User: How does a nanobody grip a face made mostly of β-strands, where greasy side chains lie among polar and charged ones? The target is a DUF371 domain-containing protein from the TACK group.

Target: MEATEVISANGHTNIQATHRTTLEITEDANLSKNGDCIIAVSASKALTDLDSKFKKLLQRENAKLTILIQAGEVAEVVNAFGSSRLILTHPRDMVIRKSEYICKRTLAIKADKAALDLSRKLVNKMKDPKQEVKITLTVRA

Starting nanobody: QLQLVESGGGLVQAGGSMRLSCAASRNIFIFAMGWHRQAPGKQRELVAKILVDFTTYADSVKGRFTISRDNTKNTVYLQMNSLKVEDTAVYYCAAEDLVTQKDYWGQGTQVTVSS

Expert: It has to balance burying nonpolar surface against stripping water from polar groups. All structures and outcomes here are computed predictions, untested by experiment. Each step makes substitutions in the best binder so far, the template, and is compared with it.

User: How does Ile30Leu alter the interaction with the target?

Expert: The predicted interaction is enhanced. In the binder's CDR1 loop, Ile30 only grazes target Thr66 and Val77, whereas leucine settles against Thr66 and Leu68. Binder Leu51 also gains contact with target Val74. Branching farther from the backbone seems to suit this patch, and Leu30 enters the template.

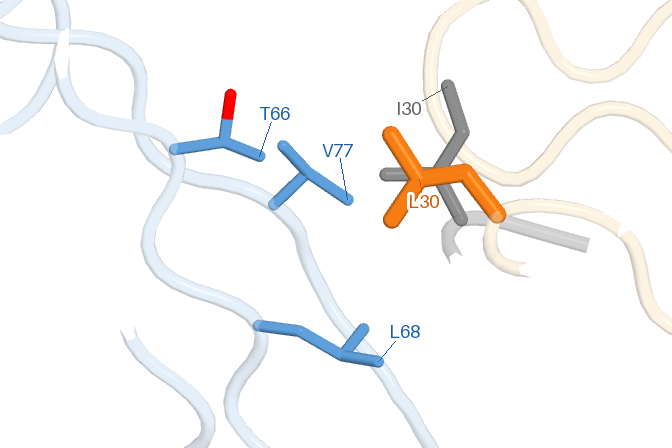
Ile30Leu beside target Thr66, Leu68 and Val77, with the old side chain gray, the new one orange and target residues blue. The close-ups each come from a single predicted structure, whose polar contacts are dashed; the text follows the consensus of the predictions, so the two can differ.

User: Assess whether Asp53Pro damages binding.

Expert: It does; predicted binding suffers badly. Asp53, in CDR2, forms a salt bridge with target Lys134, and the variant cannot be placed reliably on the target. Proline removes the charge and constrains the backbone, so either could be responsible.

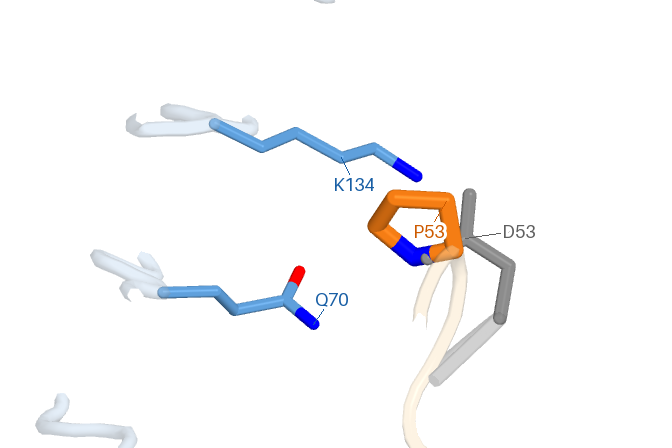
Asp53Pro near target Gln70 and Lys134.

User: What is your verdict on Asp53Leu: a help, a hindrance, or neither?

Expert: A major hindrance to predicted binding. Again, no dependable binding arrangement emerges. Leucine lacks proline's backbone constraint, which points to the lost pairing with target Lys134 as the shared problem. Asp53 stays.

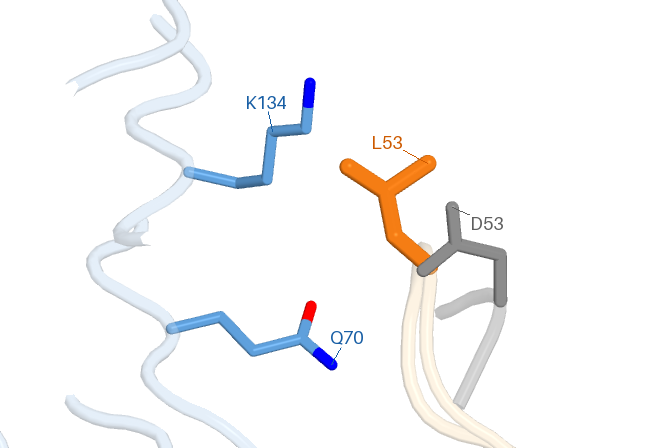
Asp53Leu near target Gln70 and Lys134.

User: True or false: Leu51His costs the nanobody some binding.

Expert: True, much of the predicted binding is lost. Leu51, in CDR2, lies against target Glu73, Val74 and Ala75 and makes a backbone hydrogen bond to Gln70. The variant's placement is uncertain, but a rigid, polar ring plausibly fits this partly nonpolar spot poorly. Leu51 stays.

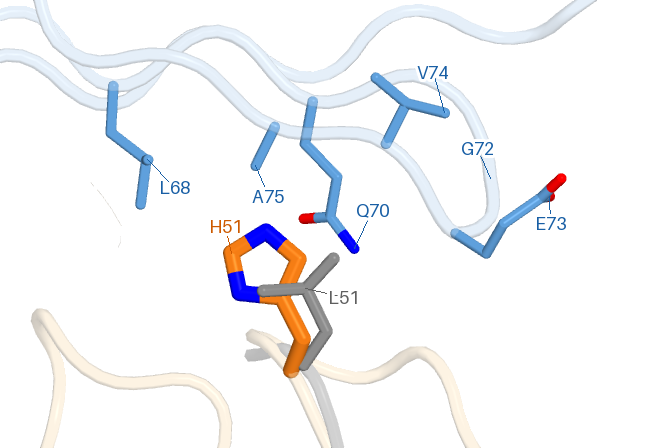
Leu51His laid onto the earlier design's pose, with target Gln70, Glu73, Val74 and Ala75.

User: Is a variant with both Phe54Tyr and Gln101Lys likely to gain or lose affinity?

Expert: It is predicted to gain affinity. Tyr54, in CDR2, covers the target's loop residues Gly72 and Glu73, as phenylalanine does. In CDR3, Gln101 has no lasting contact, while lysine brushes target Ala75. Neither substitution can be credited alone, and both join the template.

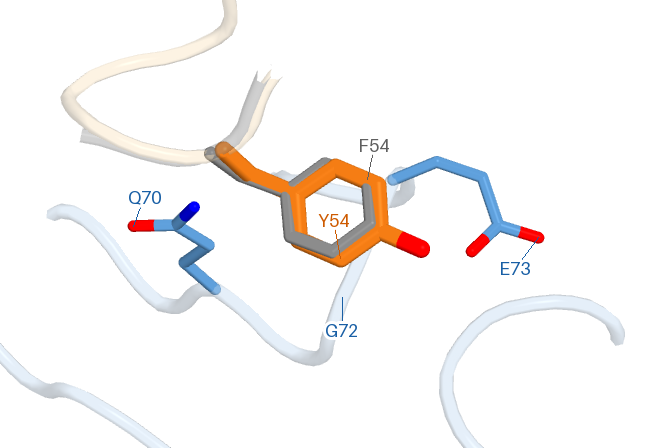
Phe54Tyr beside target Gln70, Gly72 and Glu73.

User: Would Phe29Ile make a stronger or a weaker candidate?

Expert: Stronger, the prediction suggests. Phe29, in CDR1, rests on target Leu68 and Thr136; isoleucine only skims those residues, along with Thr4 and Thr138. Binder Leu98 gains packing against target Leu68, while binder Leu51 loses its backbone hydrogen bond to target Gln70. The smaller side chain may let the loops resettle, though these mixed changes offer no clear explanation. Ile29 is carried forward.

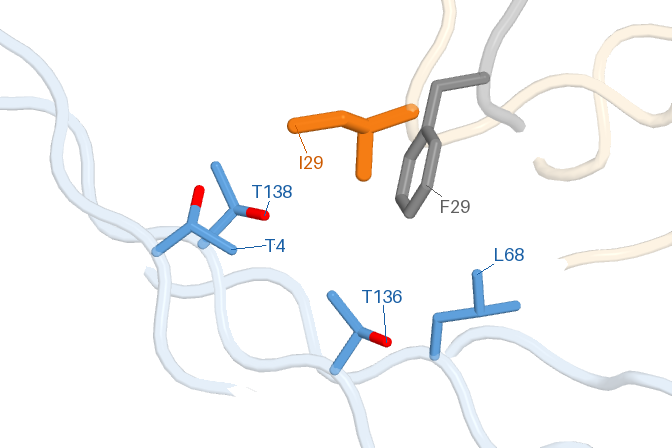
Phe29Ile among target Thr4, Leu68, Thr136 and Thr138.

User: State how Ile29Lys alters the interaction.

Expert: The modelled interaction is diminished. Lysine trades isoleucine's light contacts for a salt bridge with target Glu2, but binder Val52 and Leu98 both lose their packing against target Leu68. The charge pair apparently fails to repay that nonpolar contact, so the template keeps Ile29.

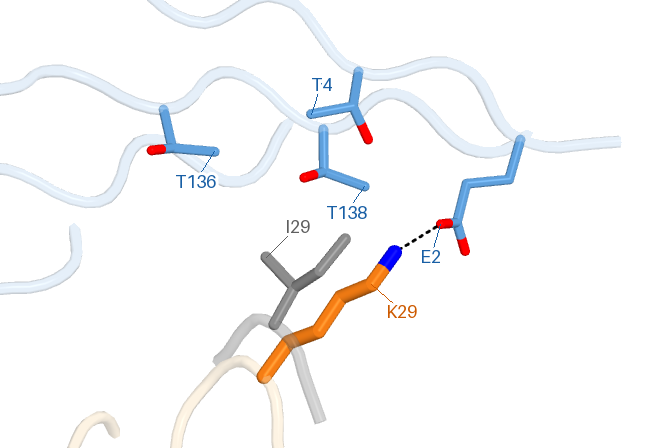
Ile29Lys among target Glu2, Thr4, Thr136 and Thr138.

User: Does Leu30Val together with Tyr54Ala damage binding?

Expert: It does; computed binding suffers severely. In the template, Leu30 meets target Thr66 and Leu68, and Tyr54 meets target Gly72 and Glu73. With both shortened, the binder has no convincing position. Lost packing is a likely cause, but the blame cannot be divided, and neither substitution is kept.

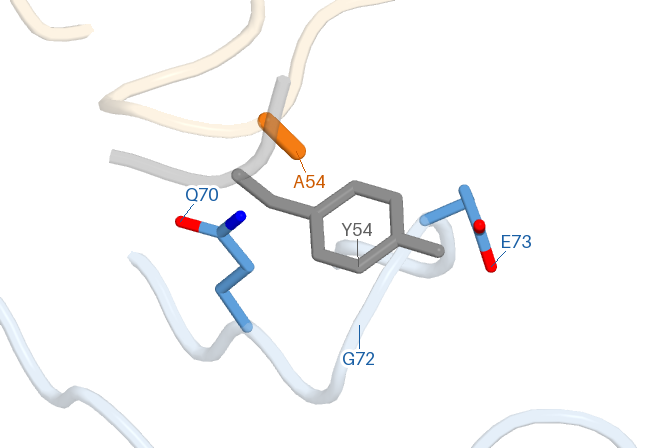
Tyr54Ala beside target Gln70, Gly72 and Glu73.

User: Is Leu98Tyr a help, a hindrance, or neither?

Expert: A hindrance to predicted binding. In CDR3, tyrosine keeps leucine's contact with target Leu68 and adds Ala75, while binder Ile29 settles onto target Thr136. However, binder Leu51 loses its hold on target Glu73, Val74 and Ala75. The larger ring may disturb the neighbouring fit, and Leu98 remains.

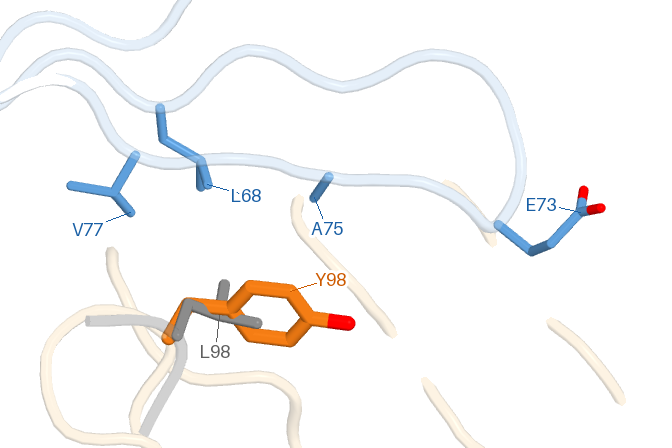
Leu98Tyr with target Leu68, Glu73, Ala75 and Val77.

User: True or false: Tyr54Phe with Thr55Pro costs some binding.

Expert: False; the design gains predicted binding. Either ring at position 54 lies against target Gly72 and Glu73, and neither threonine nor proline at 55 touches the target consistently, so the contacts don't explain the gain. Proline might stiffen CDR2, but its effect is not isolated. The template takes Pro55 and returns to Phe54.

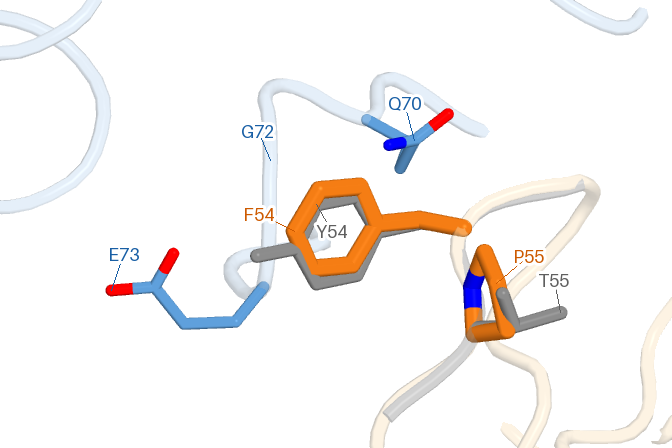
Tyr54Phe and Thr55Pro with target Gln70, Gly72 and Glu73.

User: Assess whether Leu30Gln is likely to gain or lose affinity.

Expert: It is expected to lose a great deal. Glutamine retains contact with target Thr66 and adds a hydrogen bond to Arg140, but gives up Leu68. A polar amide seems a poor exchange for leucine's hydrocarbon tip, even with a bonding partner available. The template is unchanged.

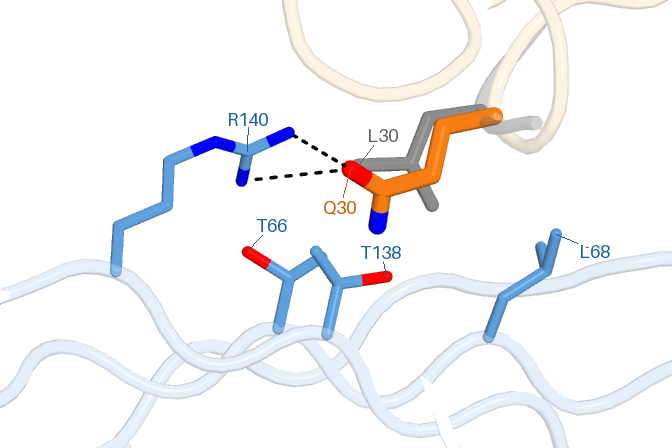
Leu30Gln among target Thr66, Leu68, Thr138 and Arg140.

User: Would the Leu30Ile variant be a stronger or a weaker candidate?

Expert: Much weaker, by the prediction. Restoring isoleucine loses the packing against target Leu68 and leaves just a glancing contact with Thr66. Leucine and isoleucine are isomers, so shape appears to matter here beyond greasiness. Leu30 stays.

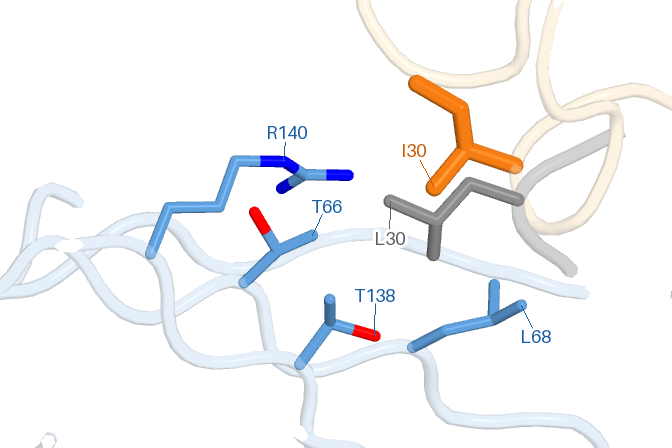
Leu30Ile among target Thr66, Leu68, Thr138 and Arg140.

User: How does Val52Ala alter the interaction?

Expert: The predicted interaction is sharply diminished. Val52, in CDR2, spans target Leu68 and Gln70, whereas alanine reaches only Gln70. Valine's extra methyl groups probably help shield the target's leucine from water, and the template retains them.

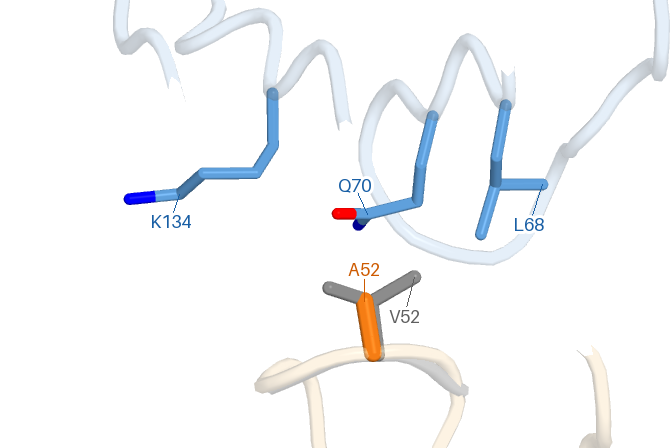
Val52Ala near target Leu68, Gln70 and Lys134.

User: Assess whether Leu98Phe damages binding.

Expert: It does; modelled binding suffers. Phenylalanine preserves contact with target Leu68 and adds Ala75, and binder Leu30 gains target Thr138. These additions don't explain the decline. Since both phenylalanine and tyrosine fall short, ring size or shape is a likelier problem than tyrosine's hydroxyl. Leu98 is kept.

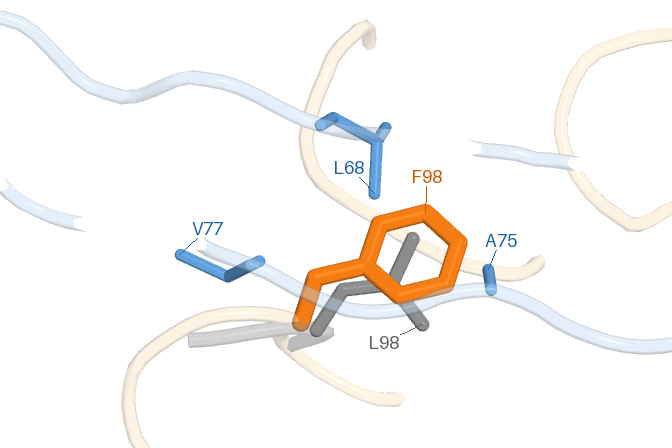
Leu98Phe with target Leu68, Ala75 and Val77.

User: Your verdict on Phe54Asn: a help, a hindrance, or neither?

Expert: A hindrance, as computed. Phenylalanine covers target Gly72 and Glu73, while asparagine holds only Gly72. Glycine leaves its backbone accessible, and a broad ring probably lies across this loop better than a small amide does. Phe54 remains.

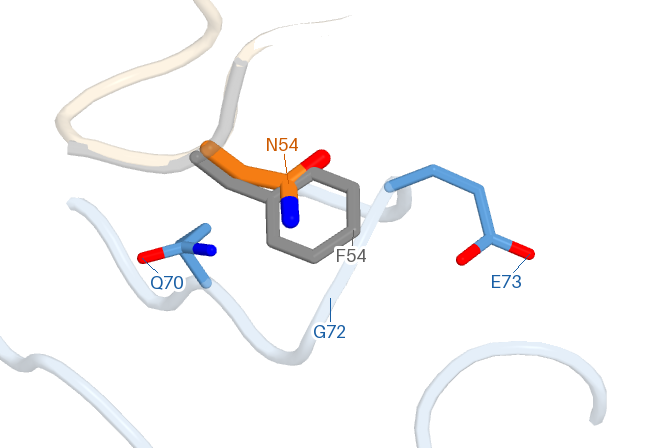
Phe54Asn beside target Gln70, Gly72 and Glu73.

User: True or false: Lys102Glu costs some binding.

Expert: False; predicted binding is about the same. Neither side chain at this CDR3 position makes a persistent target contact, which may be why reversing the charge matters little. The template keeps Lys102.

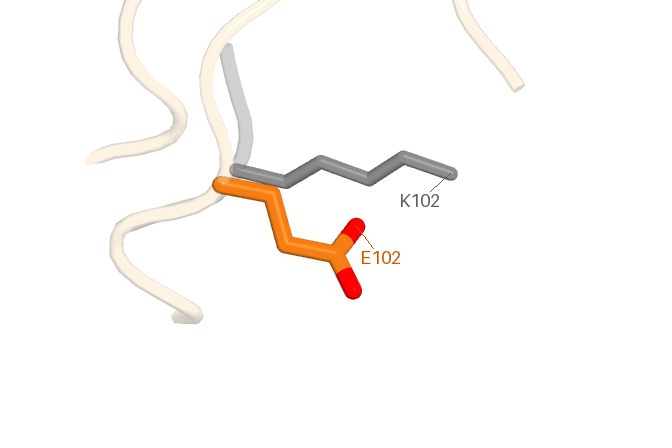
Lys102Glu, with no target residue close enough to be drawn.

User: Which design is best overall?

Expert: The one carrying Phe29Ile, Ile30Leu, Thr55Pro and Gln101Lys. It is predicted to bind far better than the starting nanobody, with moderate confidence in its interface.

Final nanobody: QLQLVESGGGLVQAGGSMRLSCAASRNIILFAMGWHRQAPGKQRELVAKILVDFPTYADSVKGRFTISRDNTKNTVYLQMNSLKVEDTAVYYCAAEDLVTKKDYWGQGTQVTVSS

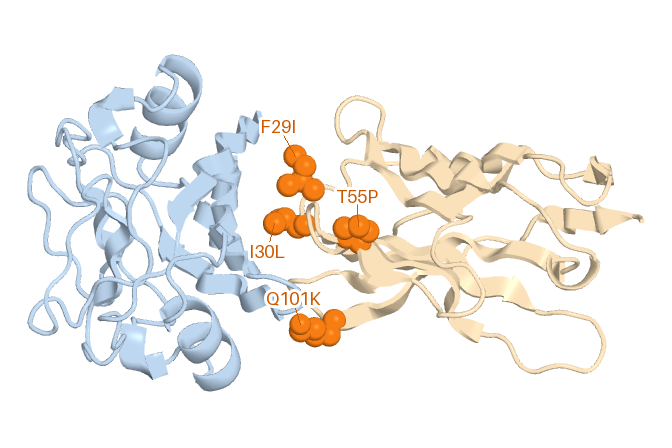
The whole final complex, with the target pale blue, the binder pale orange and side chains that differ from the start as orange spheres.

User: What does this target want from a binder?

Expert: The predictions favor well-fitted aliphatic side chains around target Leu68, supplied by binder Leu30, Val52 and Leu98. Nearby, binder position 29 does better with isoleucine than with phenylalanine or lysine. Binder Val99 rests on target Val77, though no step tests its importance.

In CDR2, they favor leucine at 51 against target Gln70 and Glu73 through Ala75, an aromatic ring at 54 over target Gly72 and Glu73, and aspartate at 53 to pair with target Lys134. Binder Pro55 and Lys101 arrive only in paired substitutions, so their own value is unknown.

On the binder, the predictions argue against isoleucine at 30, histidine at 51, trimming Val52, removing the charge at 53, and aromatic rings at 98. They also discourage gaining a salt bridge or hydrogen bond at the expense of packing around target Leu68.